The target is a 4Fe-4S dicluster domain-containing protein from a Nitrososphaeria archaeon.

Target sequence: MFNNMVSQFLSMSTWRGVPREIIPWYPTVIDELCNGCQKCFRMCPTKVYEWNEEKSVPIVRDPLKCIVGCSNCANACPTKAIMFPPIEILSSFERF

Starting minibinder: MREFLEEVERFLLDPNLSMRAKIKLFWLAHAVAQKMPKYKEKLWNEIKDELKEKAKEEEVLEALKEILKNGGIDEDFKNKIMEVINQ

Here is the predicted structure of the unmutated complex.
């Protein structure tokens, strides 16, 4: 019971009834394409990124905080350094 | 979906990308190909030798550990990644 309660608490984040931790929706940053503008780091509402000051690129620190279906940081990236899966993968996780 | 995976494959074959970038792209393709086990095995076979050779490099180990935090990990491939890290 205790372990079940802890596990349930740790997985309370869900997307349409599916545990967030099994849904592979988060940004992939290709450092070589990044120009260091910090737009993604500054704009993310759930603070998925940390900033690497030495290399001037974002670090995906907390990928599971990424809002499922959100790709605003990729749309804003001027060098297209950020990739997301196609939205169609989400149909594999949706249940009624 | 097919066009997306083909684009990622072109990146994986680019000799100018770092191994860190290739590891992250490999994982992106793996996450997308959840119902395509033959394709996931193809991807692994394309990267495994270079991955095992370069796994002593700090940036490669860091990228491997980073993707293990991402969730949505196929247990078979999680074990393969762990074997590379622990070699």
């Amino acid at each position: 019971m205790f372990n079940n309660m802890v596990s349930q608490f740790l997985s309370m984040s869900t997307w349409r009834g599916v545990p967030r931790e099994i849904i592979p929706w988060y940004p992939t940053v290709i450092d070589e394409l990044c120009n260091g503008c910090q737009k993604c780091f500054r704009m993310c509402p759930t603070k998925v990124y940390e900033w690497n000051e030495e290399k001037s690129v974002p670090i995906v620190r907390d990928p599971l905080k990424c809002i499922v279906g959100c790709s605003n940081c990729a749309n804003a990236c001027p060098t297209k350094a950020i990739m997301f899966p196609p939205i169609e993968i989400l149909s594999s996780f949706e249940r009624f | 979906m097919r066009e997306f995976l083909e684009e990622v494959e072109r990146f994986l074959l680019d000799p100018n990308l770092s191994m860190r970038a290739k590891i992250k792209l490999f994982w992106l393709a793996h996450a997308v190909a959840q119902k395509m086990p033959k394709y996931k095995e193809k991807l692994w076979n394309e990267i495994k030798d270079e991955l095992k050779e370069k796994a002593k490099e700090e940036e490669v180990l860091e990228a491997l550990k980073e993707i293990l935090k991402n969730g949505g990990i196929d247990e078979d491939f999680k074990n393969k990644i762990m074997e590379v890290i622990n070699q």

Every structure and binding outcome described here comes from computation, and none from experiment.

## Step 1: A21Y+E66M

A21Y+E66M gives a large predicted loss against the starting design. Binder Ala21, on helix 2, grazes target Ile30 and Glu32, while Glu66, on helix 4, grazes target Val60. The variant cannot be placed reliably on the target. Tyrosine may be too bulky for the space alanine occupies, but either mutation could be responsible. The start remains the working design.

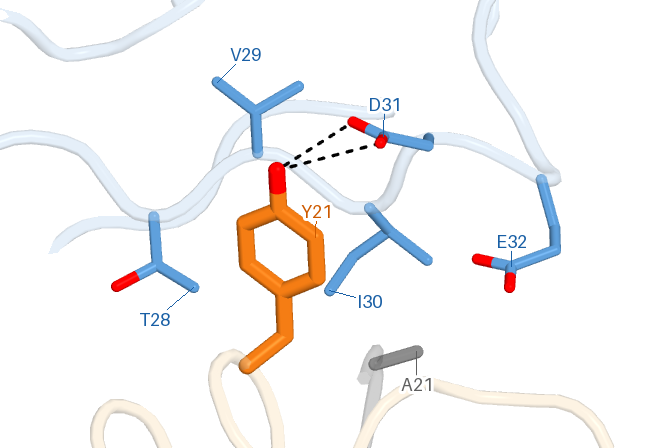
A21Y is shown with the old side chain in gray, the new one in orange, and target residues Thr28 through Glu32 in blue. In every panel, a dashed line is a polar contact in that particular model; the description keeps to bonds found in a majority of the models.

## Step 2: A31S

With A31S, predicted binding is essentially unchanged. Alanine and serine at this helix 2 position both rest against target Pro24, so the site appears to accept a small side chain with or without a hydroxyl. The mutation is not adopted here.

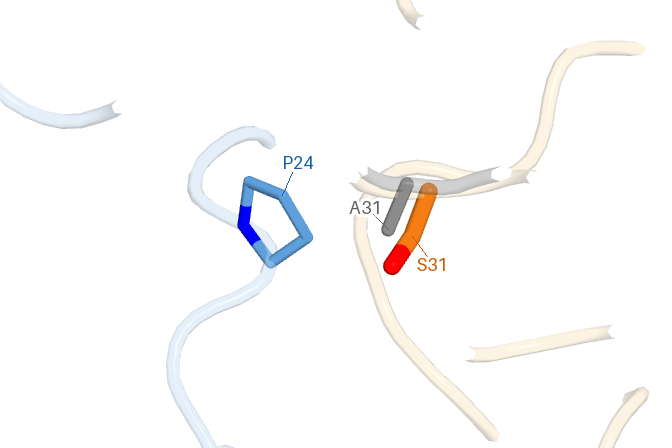
A31S is shown beside target Pro24.

## Step 3: K24N+Q34E

K24N+Q34E is expected to reduce affinity sharply and is discarded. Binder Lys24, on helix 2, forms a salt bridge with target Asp31 and a hydrogen bond to the Val29 backbone. Binder Gln34, in a loop, only brushes target Pro24 and Phe93. No dependable complex emerges for the variant. The pair makes the binder more negative, which may suit this surface poorly, but the two effects cannot be separated.

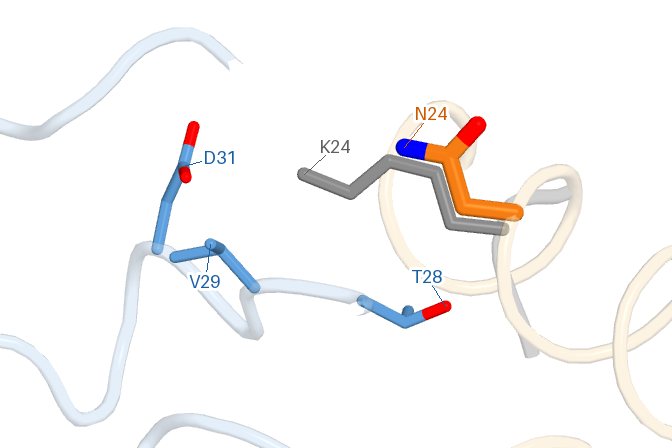
K24N is shown with target Thr28, Val29 and Asp31.

## Step 4: K24V

K24V is predicted to be neutral. Valine gives up both polar contacts of the lysine and leans on target Thr28 instead. The salt bridge is evidently replaceable, perhaps because the new packing compensates, so its loss alone is unlikely to explain step 3. The working design keeps Lys24.

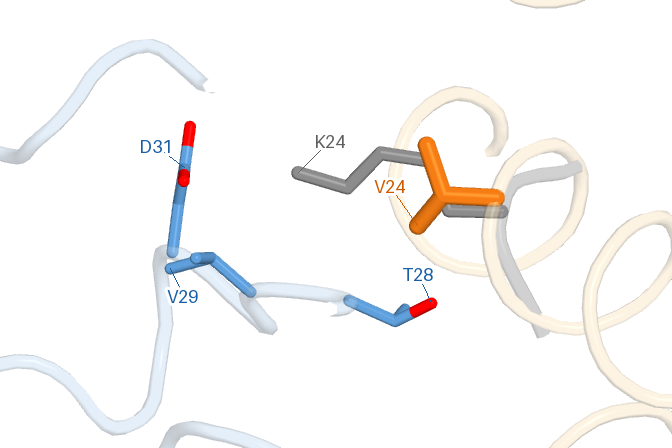
K24V appears alongside target Thr28, Val29 and Asp31.

## Step 5: L25R

L25R is predicted to diminish binding severely. Binder Leu25, on helix 2, makes a hydrophobic contact with target Ile30, and with arginine there the binding mode becomes uncertain. A likely reason is the cost of pressing a long, charged side chain against a nonpolar one. Leucine stays.

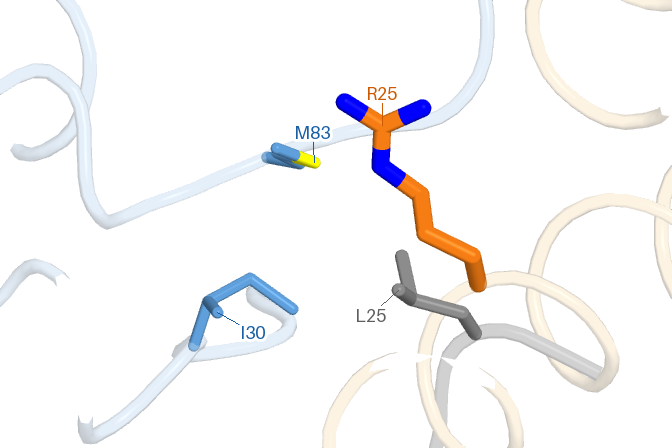
L25R is shown with target Ile30 and Met83.

## Step 6: M1F

M1F brings a predicted loss and is dropped. The binder's N-terminal methionine lies against target Ile89, whereas phenylalanine also reaches Pro86 and Glu88. The broader contact does not explain the loss, although a rigid ring beside an acidic residue may fit less well than a flexible chain.

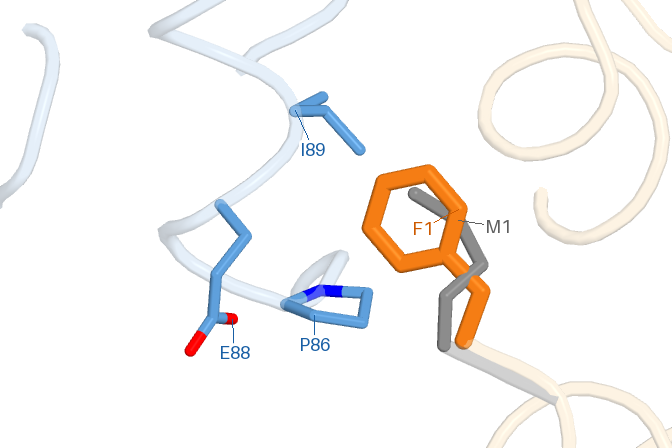
M1F is drawn with target Pro86, Glu88 and Ile89.

## Step 7: W27F

Predicted binding is about the same with W27F. Binder Trp27, on helix 2, scarcely meets target Tyr26, while the smaller phenylalanine ring settles against it. The closer aromatic contact brings no evident advantage, and tryptophan is retained.

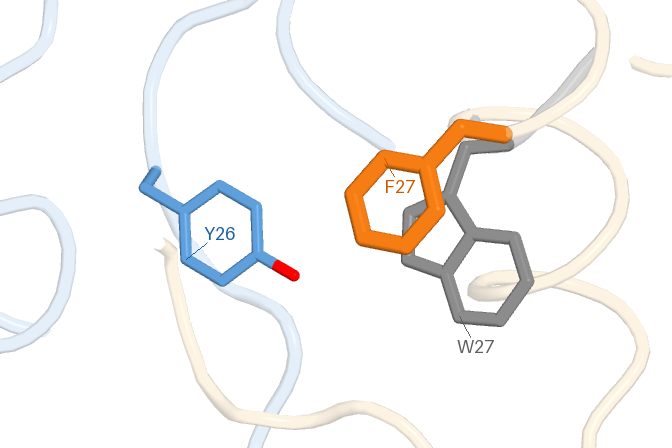
W27F is shown next to target Tyr26.

## Step 8: K35Q+E66R

K35Q+E66R is predicted to be strongly deleterious and is set aside. In the working design, loop residue Lys35 rests on target Ser92, and Glu66 sits at the edge of target Val60. One mutation removes a charge and the other reverses one. With no trustworthy placement for the variant, its contacts cannot show which matters.

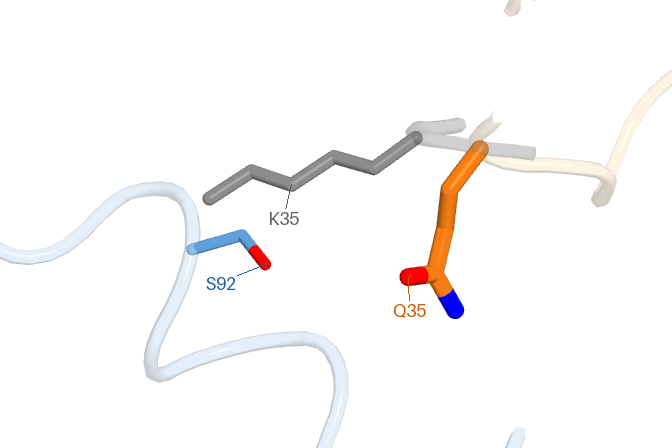
K35Q is shown near target Ser92, with the variant overlaid on the working design's pose.

## Step 9: E66R

E66R alone also produces a large predicted loss and is rejected. Again the binder finds no well-defined position. This mutation could account for step 8, though K35Q alone remains untested. Since the glutamate hardly contacts target Val60, the harm probably comes from arginine's charge or length more than from a lost contact.

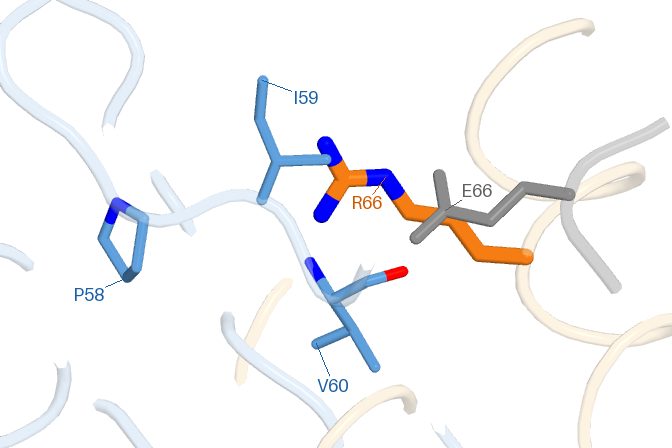
E66R is shown with target Pro58, Ile59 and Val60, with the variant superposed on the working design's pose.

## Step 10: L17I+Q34H

L17I+Q34H leaves predicted binding unchanged. At binder loop position 17, isoleucine skims target Ile30 and Glu32 just as leucine does, while His34 loses glutamine's faint contacts. Elsewhere, binder Trp27 closes onto target Tyr26, and binder Glu59 forms a salt bridge with target Lys55. These additions yield no net benefit, and neither mutation is kept.

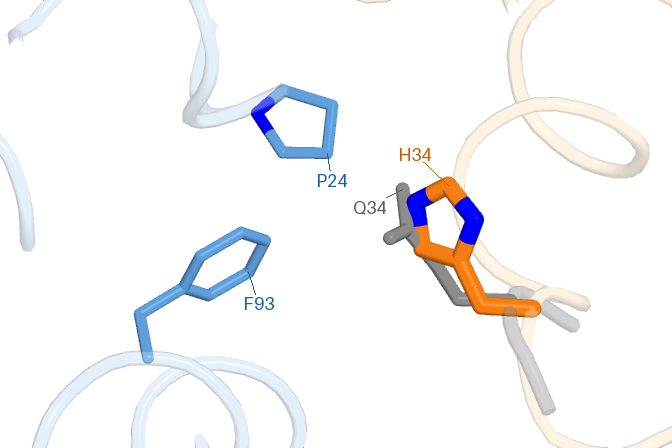
Q34H is drawn with target Pro24 and Phe93.

## Step 11: L17Y

L17Y is predicted to be neutral. The larger tyrosine turns glancing contacts into packing against target Ile30, Glu32 and Leu33. This binder loop position seems tolerant of different shapes, with little reward for covering more surface. The working design keeps leucine.

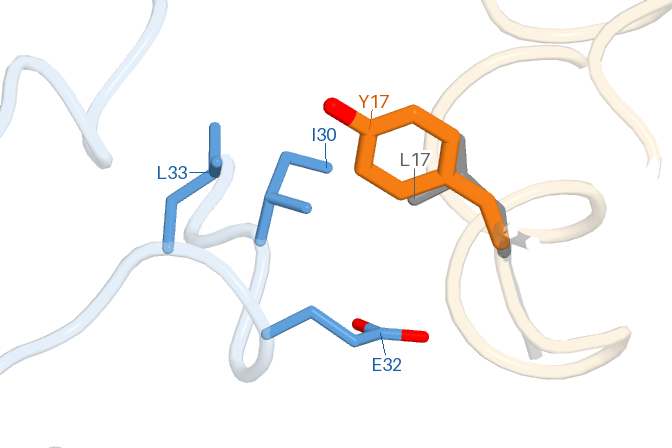
L17Y appears with target Ile30, Glu32 and Leu33.

## Step 12: R20W+K69R

R20W+K69R is expected to reduce affinity greatly and is not retained. Tryptophan cannot reproduce the salt bridge from binder Arg20, on helix 2, to target Asp31. On helix 4, Arg69 loses lysine's light touch on target Pro63. The binder also shifts, separating its Leu28 from target Met83 and its Asn70 and Gly71 from target Tyr26. Replacing a charge pair with a bulky ring is a plausible cause, but R20W is not tested alone.

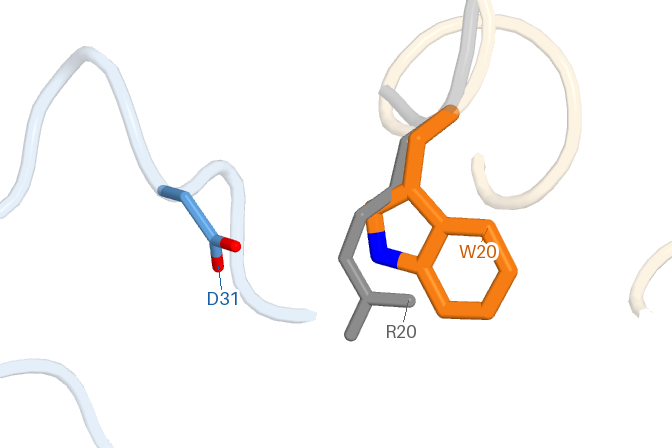
R20W is shown beside target Asp31.

## Step 13: F4M

F4M makes no appreciable difference to predicted binding. Binder Phe4, on helix 1, covers target Met83, Phe84, Pro85 and Pro86, while methionine reaches only the prolines. A sizeable nonpolar side chain seems sufficient here, even without a ring. Phe4 stays.

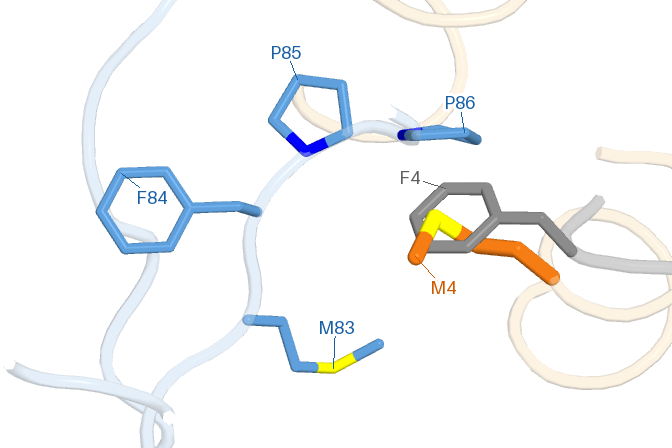
F4M is shown with target Met83, Phe84, Pro85 and Pro86.

## Step 14: Q34L+K69R

Q34L+K69R is predicted to be neutral and is not carried forward. Binder Leu34 makes a hydrophobic contact with target Phe93, while binder Arg69 again has no lasting partner on the target. Unless the two effects cancel, K69R is tolerated, which points toward R20W as the problem in step 12.

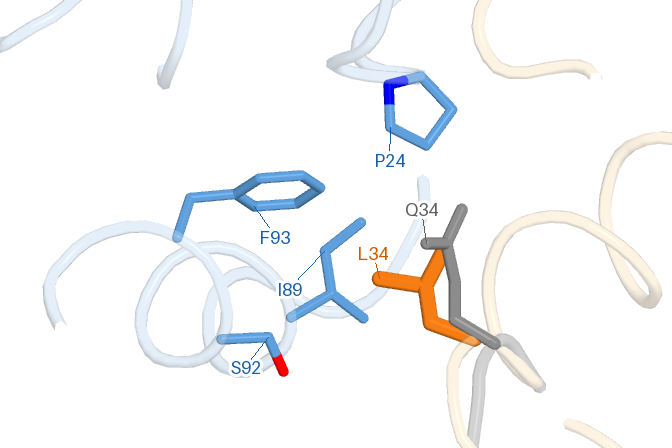
Q34L is drawn with target Pro24, Ile89, Ser92 and Phe93.

## Step 15: A31S+E66F

A31S+E66F gives a predicted gain and becomes the working design. Binder Ser31 keeps the contact with target Pro24. Phe66 lies against target Val60 and Pro63, nonpolar partners suited to an aromatic ring. Meanwhile, binder Asn70 and Gly71 lose their contacts with target Tyr26, and binder Gly72 loses its backbone hydrogen bond to target Glu21. Because A31S alone is neutral, Phe66 is the likelier contributor, though it may depend on the serine.

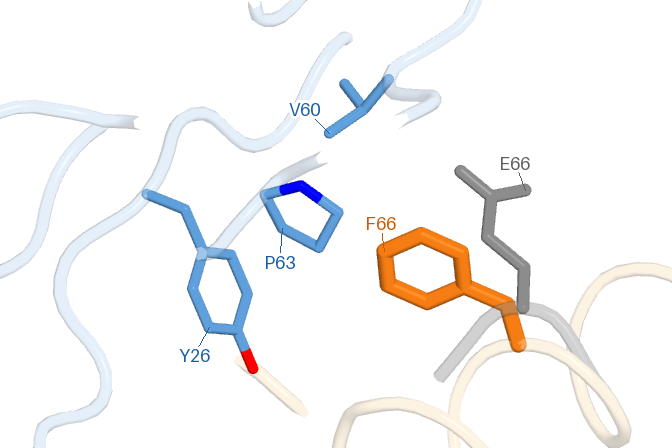
E66F is shown with target Tyr26, Val60 and Pro63.

## Step 16: F77L

F77L is predicted to boost binding further and joins the working design. Neither side chain at this helix 5 position makes sustained contact with the target, but binder Trp27 gains a hydrogen bond to target Tyr26. The effect is presumably indirect, with the smaller leucine perhaps changing how the binder's helices settle together.

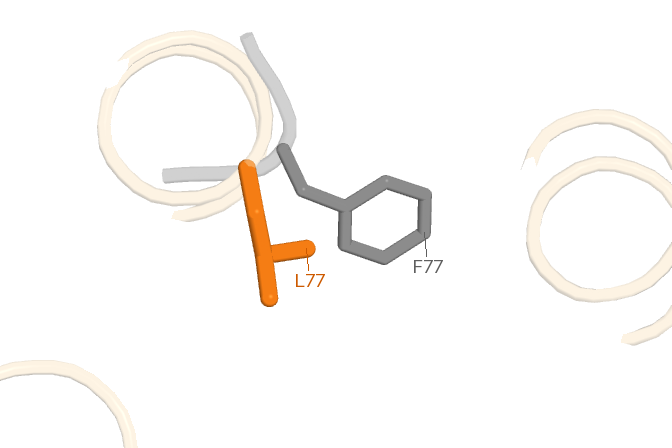
F77L is shown with no target residue close enough to draw.

## Step 17: F26L

Predicted binding is greatly reduced by F26L, so Phe26 stays. Neither residue at this helix 2 position engages the target steadily. Even so, binder Val32 loses target Ile89, binder Phe66 loses target Tyr26 and Pro63, and binder Arg20 comes near the similarly charged target Lys55. Such scattered changes suggest that the ring supports the shape of the binding face from within.

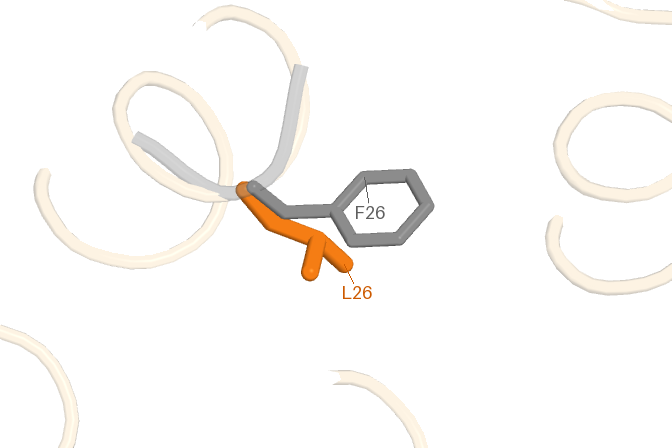
F26L is shown without target residues, as none lies close enough.

## Step 18: F4T

F4T is predicted to be deleterious and is dropped. In the working design, Phe4 now rests on target Pro86. Threonine keeps that contact, and binder Glu7 gains one with target Met83, so the contacts do not explain the loss. Given the earlier tolerance of methionine, threonine may be too small or polar for this site, or less favorable in a helix.

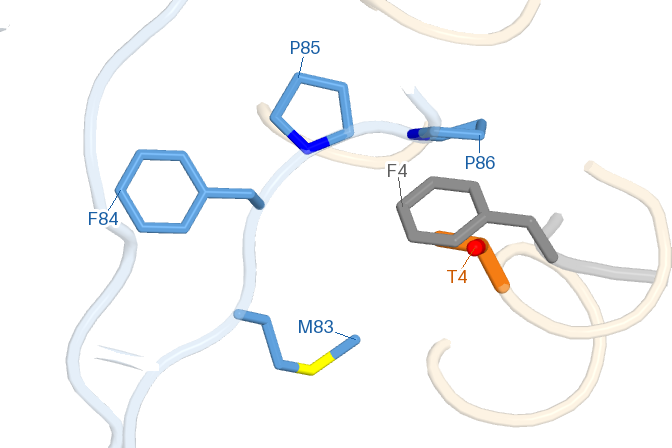
F4T appears with target Met83, Phe84, Pro85 and Pro86.

## Step 19: F66E

The reversion F66E leaves predicted binding about the same. Glutamate gives up the ring's packing against target Tyr26, Val60 and Pro63, and binder Glu59 loses its salt bridge to target Lys55. New hydrogen bonds may compensate, from the binder's Met1 backbone to target Glu88 and from its Asn70 to target Tyr26. Phe66 is kept, but it appears dispensable once Ser31 and Leu77 are present.

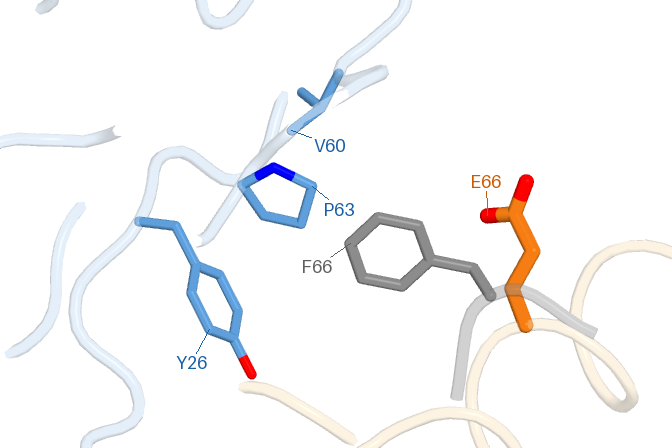
F66E is drawn with target Tyr26, Val60 and Pro63.

## The final design and what the target favors

The best design overall carries A31S+E66F+F77L, with a large predicted gain over the start and a confidently modelled interface.

Final minibinder: MREFLEEVERFLLDPNLSMRAKIKLFWLAHSVAQKMPKYKEKLWNEIKDELKEKAKEEEVLEALKFILKNGGIDEDLKNKIMEVINQ

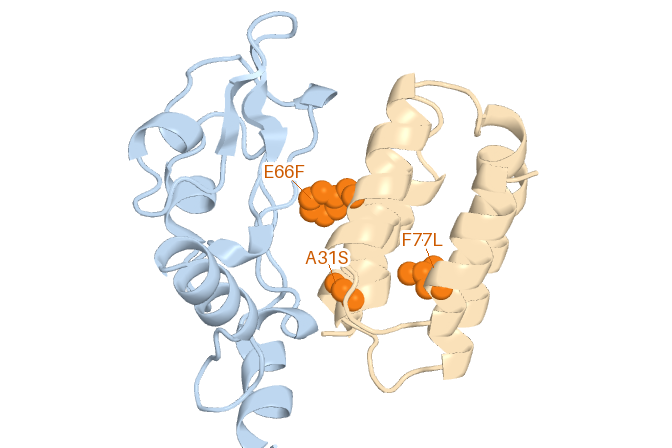
The final complex is shown with the target in pale blue, the binder in pale orange, and side chains that differ from the start as orange spheres.

The predictions favor a largely nonpolar face on binder helix 2, with Leu25 on target Ile30, Leu28 on Met83 and Pro85, and Val32 on Pro85, Pro86 and Ile89. A small alanine or serine at binder position 31 suits target Pro24, and a large nonpolar phenylalanine or methionine at position 4 suits the Pro86 region.

Polar contacts complete the modelled interface: binder Ser18 pairs with target Glu32, Arg20 and Lys24 with Asp31, Trp27 with Tyr26, and Glu59 with Lys55. Binder Arg20 looks worth preserving, whereas position 24 accepts valine, position 27 accepts phenylalanine, and extra packing at 17 or 34 shows no benefit. Phenylalanine at binder position 66 fits the target's Tyr26, Val60 and Pro63 patch, although its advantage depends on the surrounding sequence.

The predictions disfavor arginine at binder positions 25 and 66, threonine at 4 and phenylalanine at 1. A21Y+E66M, K24N+Q34E and R20W+K69R are disfavored as pairs, with individual responsibility unresolved. Residues off the contact surface matter too, and there the predictions favor phenylalanine at binder position 26 and leucine at 77.